The target was a bacterial transcription activator effector binding domain-containing protein, possibly a single domain of it: MNAKEPHRRVVADQHIISVNRRVSVDGLDEFIDEAMNGMARLLEGNGYPFVIYHDGLTVDSPGTVEVCQPIDPDFGRRLELPEGIIRRVEPEHVEAWVTVSRAELAFPEIDEIYAGLDADLTDRGWQRNGAPREVYWGEWNDAAIDDPTCDVCFPVVPYPDEM

The starting binder was a nanobody, numbered here sequentially rather than by an antibody scheme: EVQLVESGGGVVQPGGSLRLSCAASGFIFSNRYMYWYRQAAGIERELIASIIDEDYTKYVDSVKGRFTISRDNSENTMYLQMNSLRAEDTGLYYCASAPQYGPLSSEELFYWGQGTLVTVSS

This is the structural model for those sequences.
């Protein structure tokens, strides 16, 4: 089933807490699980957790991965944070996105998902403008493998107009 | 250190059966998506089966109904039961492992075993 239609949306400034680490492929799943669980023990968030893949990640090259939890800005000012967790604003942006299941986030389906996103951007005169993200709005551990659970997304901008 | 070690390959006549194993170490096995690939001489490796969890498996058409992928998370081992083997099944069989998270835009995120040889000949 290949009928994923990409969408675009405006994402307003988000006040977040996050854990940011260079990780290798063999530690990626454990890092994300530990970071999400750790932040969930600190607070009840204000929005869905998401992961930013800031640079390339391969078996030979670790990458910078940031696990983010949106928070209420007023509540977050008072929160004492453990070492390794930071508070920051993720700036407003437009992103292209598509909802996926756990099965679709796996190879080879995920390659087709990203190829479709990129093709749609090209067709519409948009380009990537930032690192890819995964927004975990679903019940990841409880969802059936084929049920929608996550958005894959990345920031985008239009190509500049030619004079 | 991540290691994937295949075993169970050998020489078998057409119509025969083999069971391959992939022993894994160096990561939390139950979190991983696992794959079998094969490579005939002079051809690129091809994905033939995948398993996300014990109940979610996929196969390419050429092996459907003949091959069964499975995993035992308590033993950190994936299996491939191959029945009704044909000459075109001859090749090196590799297991591979991928994380469950992340932009898996290519096989560059996979860890690979060394392969085990399956020869189907009369």
């Amino acid at each position: 089933m290949n009928a994923k239609e990409p969408h675009r949306r405006v994402v307003a400034d988000q006040h977040i807490i996050s854990v940011n680490r260079r990780v290798s492929v063999d530690g990626l799943d454990e890092f994300i699980d530990e970071a999400m669980n750790g932040m969930a023990r600190l607070l009840e968030g204000n929005g869905y957790p998401f992961v930013i893949y800031h640079d390339g990640l391969t078996v030979d090259s670790p990458g910078t991965v940031e696990v983010c939890q949106p928070i209420d800005p007023d509540f977050g000012r008072r929160l004492e944070l453990p070492e390794g967790i930071i508070r920051r604003v993720e700036p407003e942006h437009v992103e292209a996105w598509v909802t996926v299941s756990r099965a679709e986030l796996a190879f080879p389906e995920i390659d087709e998902i990203y190829a479709g996103l990129d093709a749609d951007l090209t067709d519409r005169g948009w380009q990537r403008n930032g690192a890819p993200r995964e927004v975990y709005w679903g019940e990841w551990n409880d969802a059936a493998i084929d049920d929608p659970t996550c958005d894959v997304c990345f920031p985008v901008v239009p190509y500049p107009d030619e004079m | 250190e991540v290691q994937l070690v295949e075993s169970g390959g050998g020489v078998v006549q057409p119509g025969g059966s083999l069971r391959l194993s992939c022993a894994a170490s160096g990561f939390i096995f139950s979190n991983r998506y696992m794959y079998w690939y094969r490579q005939a001489a002079g051809i690129e490796r091809e994905l033939i089966a995948s398993i996300i969890d014990e109940d979610y498996t996929k196969y390419v058409d050429s092996v459907k109904g003949r091959f069964t992928i499975s995993r035992d998370n308590s033993e950190n081992t994936m299996y491939l039961q191959m029945n009704s083997l044909r000459a075109e099944d001859t090749g090196l069989y590799y297991c591979a492992s991928a994380p469950q998270y992340g932009p898996l835009s290519s096989e560059e995120l996979f860890y690979w075993g060394q392969g085990t040889l399956v020869t189907v000949s009369s």

The site combined an acidic helical stretch (target Asp26, Asp29, Glu30 and Asp33) with nonpolar surfaces around target Ala106, Phe107, Tyr136 and Trp140. The binder's CDR3 made most of the contacts, while CDR2 reached target Glu109, Ile145 and Asp146. All structures and changes in binding were computed from modelled interfaces, not measured. Each round was compared with the reference, the best design up to that point. Residues belong to the binder unless marked as the target's.

## Round 1

Tyr56Arg+Lys58Arg was predicted to impair binding greatly. In CDR2, Arg58 kept the salt bridge to target Glu109. Arg56 formed one with target Asp146 but lost the tyrosine's contact with target Ala103, suggesting that added charge could not replace the ring's fit.

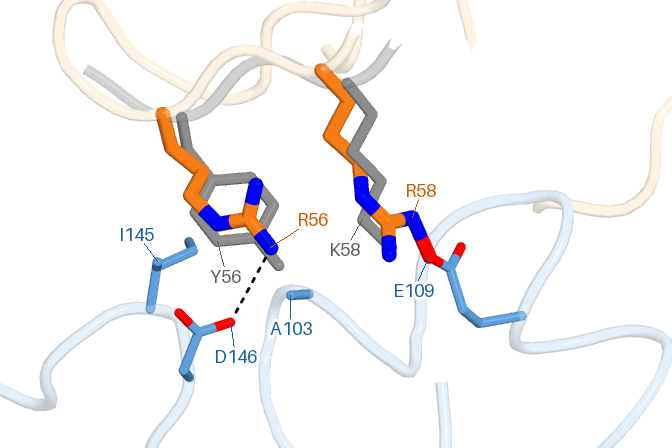
Tyr56Arg+Lys58Arg, with old side chains gray, new ones orange, and target Ala103, Glu109, Ile145 and Asp146 blue. These views use one predicted model apiece and draw its polar contacts as dashes; the discussion ignores those that don't recur across predictions.

## Round 2

With Asn31Arg+Tyr101Arg, predicted affinity increased, and this design became the reference. In CDR1, Asn31 had only grazed the acidic helix, whereas Arg31 formed a salt bridge with target Asp33. In CDR3, Arg101 paired with target Asp29 and Asp33 while still lying against target Ile32, Tyr136 and Trp140. Arginine's long chain and charged tip plausibly suited this mixed surface, though neither substitution was tested alone.

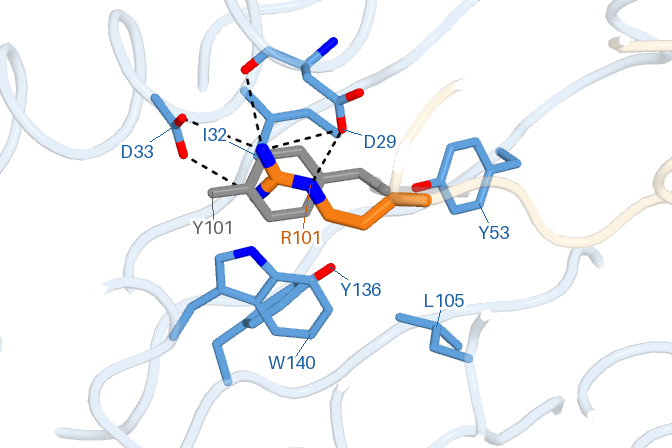
Tyr101Arg among target Asp29, Ile32, Asp33, Tyr136 and Trp140.

## Round 3

Tyr35Arg+Glu108Asn was computed to be highly unfavorable. Tyr35 had rested on target Phe107 and hydrogen-bonded to its backbone, while Glu108 had made a main-chain hydrogen bond with target Val59. The variant could not be placed reliably on the target, so its new contacts were unknown.

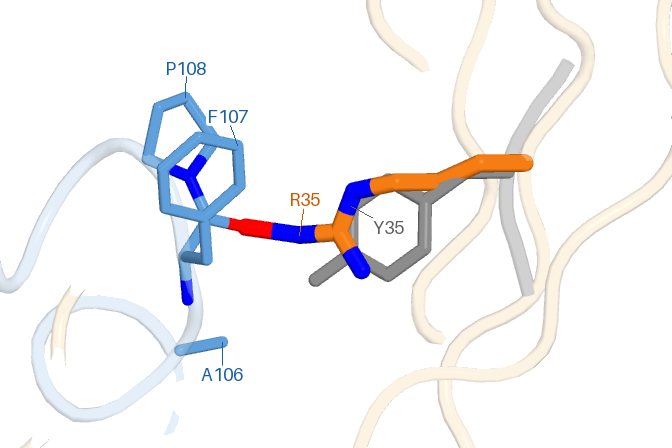
Tyr35Arg with target Ala106, Phe107 and Pro108.

## Round 4

Ile28Thr+Tyr33Thr left predicted affinity essentially unchanged, and the reference stayed. In CDR1, Thr28 replaced a packing contact with a hydrogen bond to target Glu30, while the short Thr33 hardly reached target Ala106, where the tyrosine had rested. Gains and losses may have cancelled.

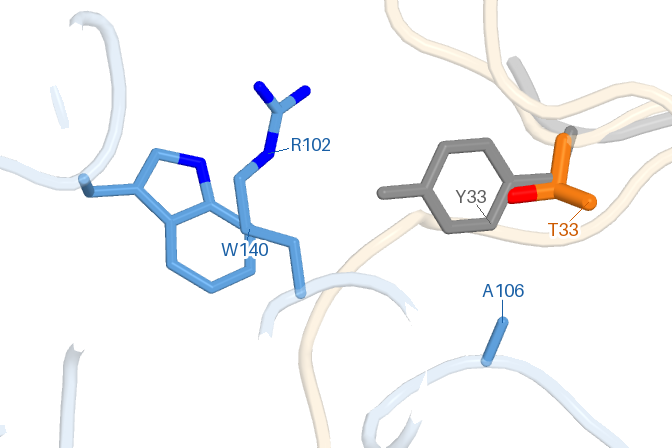
Tyr33Thr near target Arg102, Ala106 and Trp140.

## Round 5

Predicted affinity decreased sharply with Lys58Tyr+Arg101Tyr. Tyr58 lay against target Pro108 instead of pairing with target Glu109. Tyr101 retained much of the arginine's packing but not its salt bridges to target Asp29 and Asp33. Losing charge pairs in both loops was the likely cost.

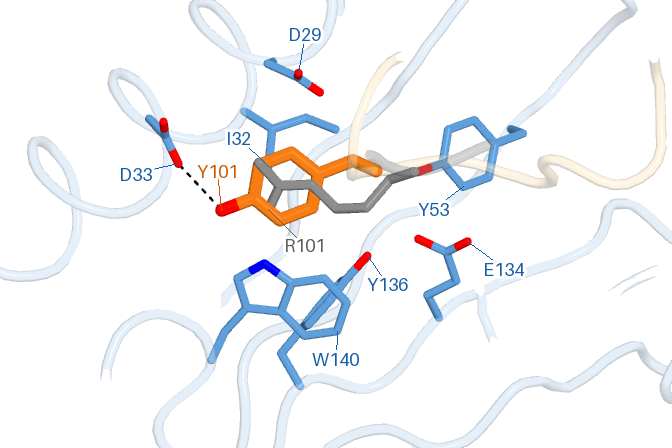
Arg101Tyr beside target Asp29, Asp33, Tyr136 and Trp140.

## Round 6

Pro99Leu+Leu109Tyr was predicted to impair binding severely. In CDR3, Leu99 kept contact with target Val25 but lost target Leu28, and Tyr109 met target Thr58 in place of target Val25 and Leu57. Neighboring Gln100 also let go of target Asp29. The larger side chains may have shifted the loop on this nonpolar patch.

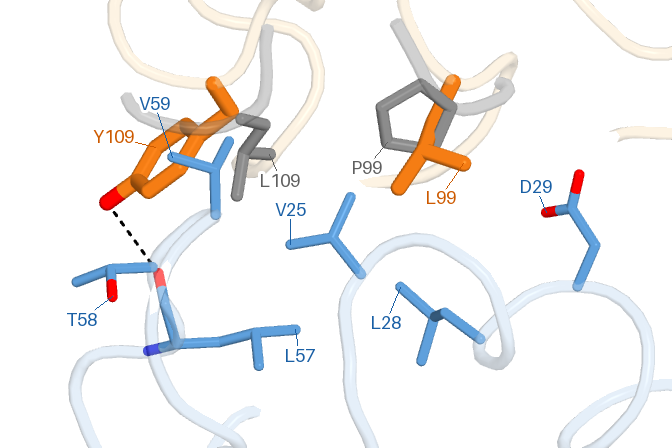
Pro99Leu+Leu109Tyr with target Val25, Leu28, Leu57 and Thr58.

## Round 7

Tyr56Leu+Arg101Tyr was computed to be strongly unfavorable. Leu56 preserved the nonpolar contacts with target Ala103 and Ile145 but had no hydroxyl to bond to target Asp146. Position 101 again gave up its salt bridges, so either polar loss could have contributed.

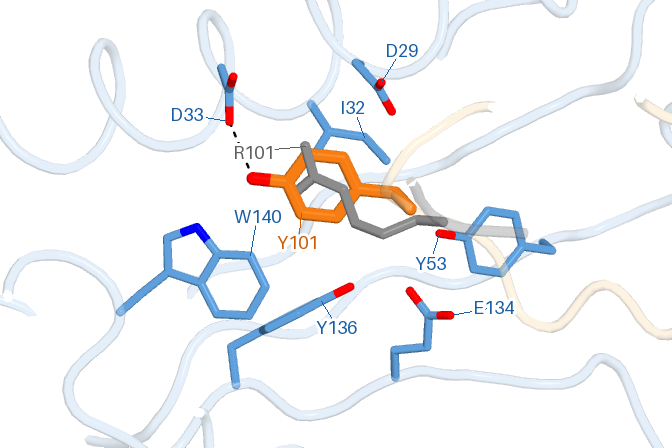
Arg101Tyr with target Asp29, Ile32, Asp33 and Tyr136.

## Round 8

With Arg101Tyr+Pro103Ala, predicted affinity decreased. Ala103 stayed against target Tyr53, lost the proline's contact with target Pro132 and gained a backbone hydrogen bond to target Glu134. That bond apparently did not offset the missing Arg101 salt bridges or a possibly looser loop.

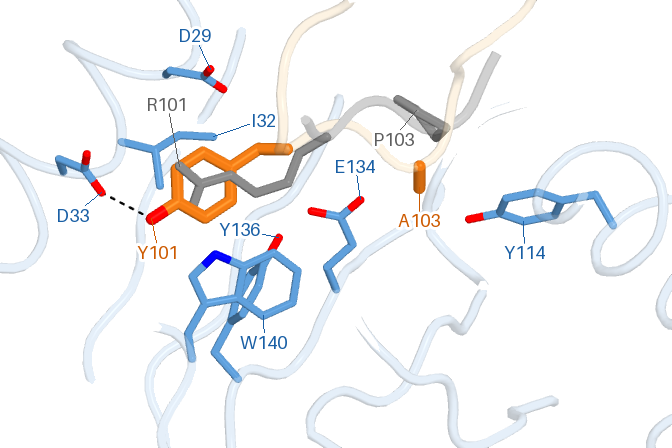
Arg101Tyr+Pro103Ala near target Asp29, Asp33, Tyr114 and Glu134.

## Round 9

Lys58His+Pro103Arg was predicted to impair binding. His58 made no lasting contact where lysine had paired with target Glu109. Arg103 still touched target Tyr53 but left target Pro132 and found no acidic partner, so its charge probably offered little in return.

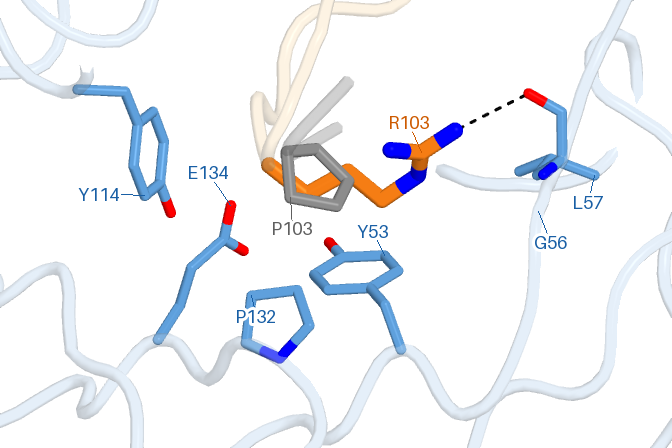
Pro103Arg among target Tyr53, Tyr114, Pro132 and Glu134.

## Round 10

Tyr35Trp+Ser105Arg brought a large decrease in predicted affinity. Trp35 retained the tyrosine's packing and hydrogen bond with target Phe107. Ser105 had only brushed target Asp111, while Arg105 leaned on target Tyr114, and adjacent Ser106 lost contact with target Phe107. These modest changes did not explain the size of the drop.

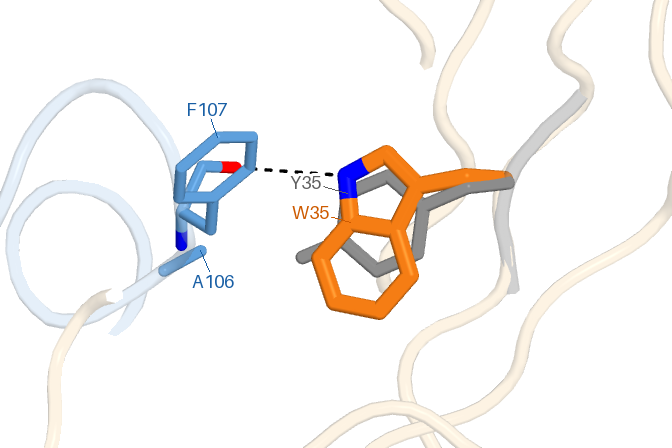
Tyr35Trp beside target Ala106 and Phe107.

## Round 11

Ile28His+Pro99Tyr was computed to be very unfavorable. His28 hydrogen-bonded to target Glu30 and Tyr99 to target Asp26. However, the proline's contact with target Leu28 disappeared, and Ile52 left target Ala103 and Ala106. The new polar bonds may have come at the expense of the overall fit.

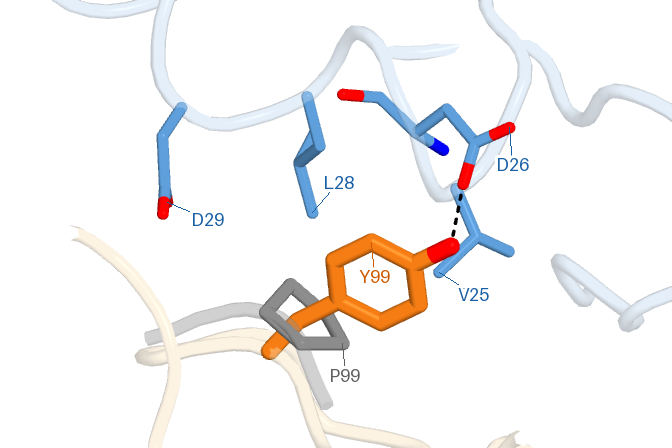
Pro99Tyr with target Val25, Asp26, Leu28 and Asp29.

## Round 12

Predicted affinity decreased steeply with Tyr56Ala+Arg101Leu. Ala56 reached only target Ile145, losing target Ala103 and Asp146. Leu101 touched target Ile32 and Tyr136 but lost target Trp140 and the salt bridges. Smaller, purely nonpolar side chains seemed to do only part of the job.

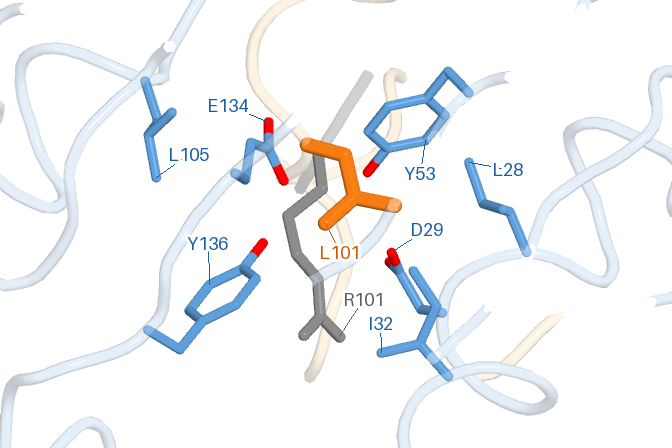
Arg101Leu near target Asp29, Ile32 and Tyr136.

## Round 13

Leu104Ser+Glu108Gly was predicted to improve binding, and both substitutions entered the reference. Leu104 had lain against target Gly56 and Leu57; Ser104 instead sat by target Tyr114 and Pro132 and hydrogen-bonded to target Arg128. Gly108 lost contact with target Thr58 but kept the main-chain bond to target Val59, which needed no side chain.

Nearby, Ser106 gained hydrogen bonds to target Asp111, although Arg101 lost some contacts. The new bonds, or removal of a negative charge near an acidic site, could have produced the gain.

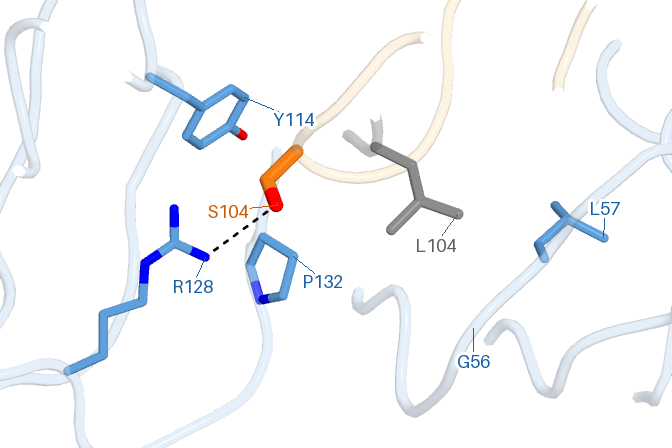
Leu104Ser with target Gly56, Leu57, Tyr114, Arg128 and Pro132.

## Round 14

Arg32His+Ala98Phe was computed to be favorable and was carried into the reference. Position 32 stayed at the fringe of the interface. Ala98 had made no stable contact, whereas Phe98 reached from the base of CDR3 to target Ala106, Phe107 and Ile110. Covering this hydrophobic patch was a plausible cause, but Arg31 also gained a salt bridge to target Asp29, and His32 may have helped indirectly.

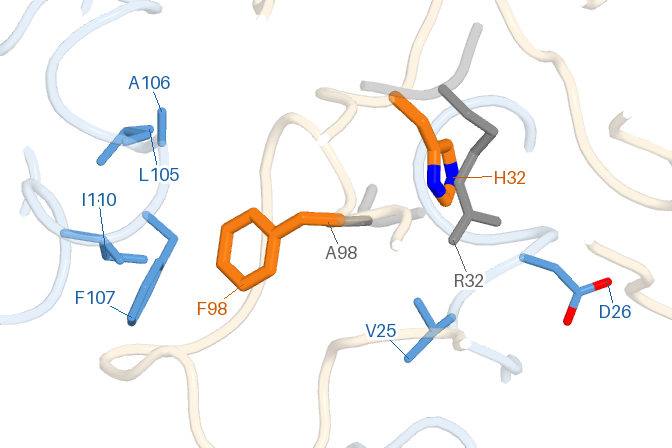
Arg32His+Ala98Phe with target Val25, Asp26, Ala106, Phe107 and Ile110.

## Round 15

Gly102Met+Ser104Leu was predicted to impair binding greatly. Met102 added contacts with target Leu28 and Leu57 but lost the glycine's backbone bond to target Tyr53. Leu104 touched more of the surface but could not hydrogen-bond to target Arg128 as serine had. Gln100 also left target Asp29, suggesting that extra bulk disturbed the loop's polar contacts.

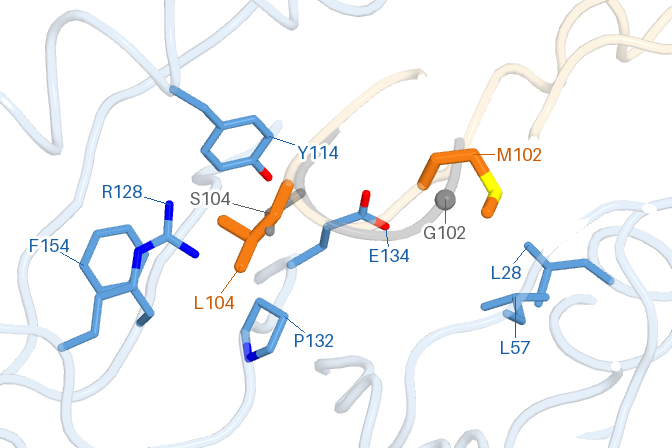
Gly102Met+Ser104Leu among target Leu28, Leu57, Tyr114, Arg128 and Phe154.

## Round 16

With Tyr33Val+Phe98Trp, predicted affinity decreased sharply. Val33 lost the hydrogen bond to the backbone of target Arg102 and scarcely reached target Ala106. Trp98 kept target Phe107 but lost target Ala106 and Ile110. Since shortening residue 33 had been tolerated in round 4, a poorly fitting indole was a reasonable suspect, though the backgrounds differed and neither substitution was isolated.

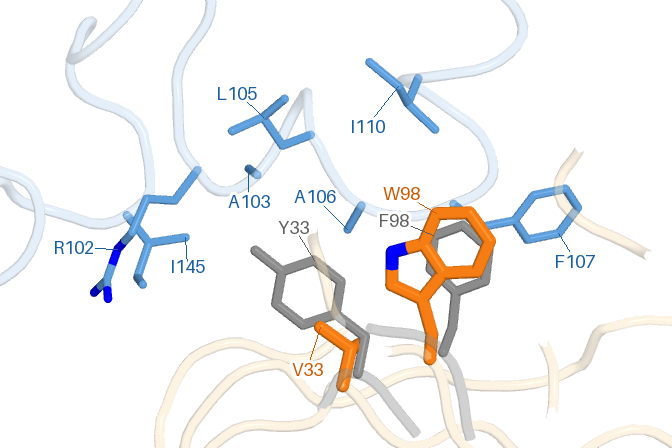
Tyr33Val+Phe98Trp near target Arg102, Ala106, Phe107 and Ile110.

## The final design

The best design came from round 14 and carried Asn31Arg+Arg32His+Ala98Phe+Tyr101Arg+Leu104Ser+Glu108Gly. Its interface was modelled with confidence, and its predicted affinity was far above that of the start.

Final sequence: EVQLVESGGGVVQPGGSLRLSCAASGFIFSRHYMYWYRQAAGIERELIASIIDEDYTKYVDSVKGRFTISRDNSENTMYLQMNSLRAEDTGLYYCASFPQRGPSSSEGLFYWGQGTLVTVSS

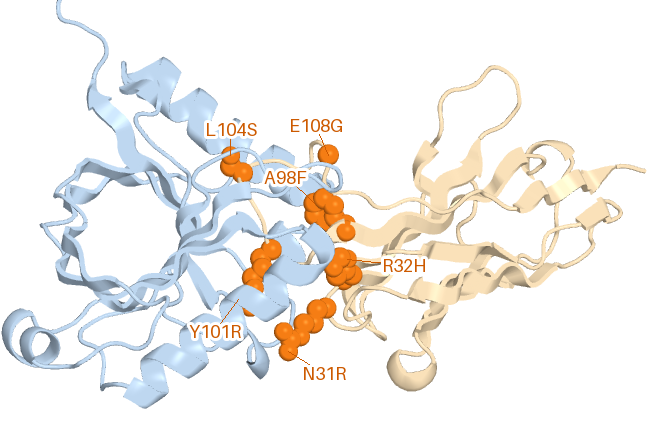
The final complex, with the target pale blue, the binder pale orange and side chains differing from the start as orange spheres.

## What the predictions favored

Because substitutions came in pairs, preferences at single positions remained inferences. The predictions favored positive charge where it met an acidic partner: Arg31 and Arg101 at target Asp29 and Asp33, and Lys58 at target Glu109. They favored well-fitting aromatic rings, with Tyr35 and Phe98 around target Phe107, and Tyr56 spanning target Ala103, Ile145 and Asp146. Within CDR3 they preferred compact residues: Pro99, Gly102, Pro103, a hydrogen-bonding Ser104, and Gly108 with its backbone paired to target Val59.

The predictions argued against removing the charge at 58 or 101, replacing Tyr56, placing tryptophan at 35 or 98, and adding bulk at 99 or 102 to 105. Extra arginines were no general remedy for this acidic site, and variants that gained contacts often fared worse when established ones were lost.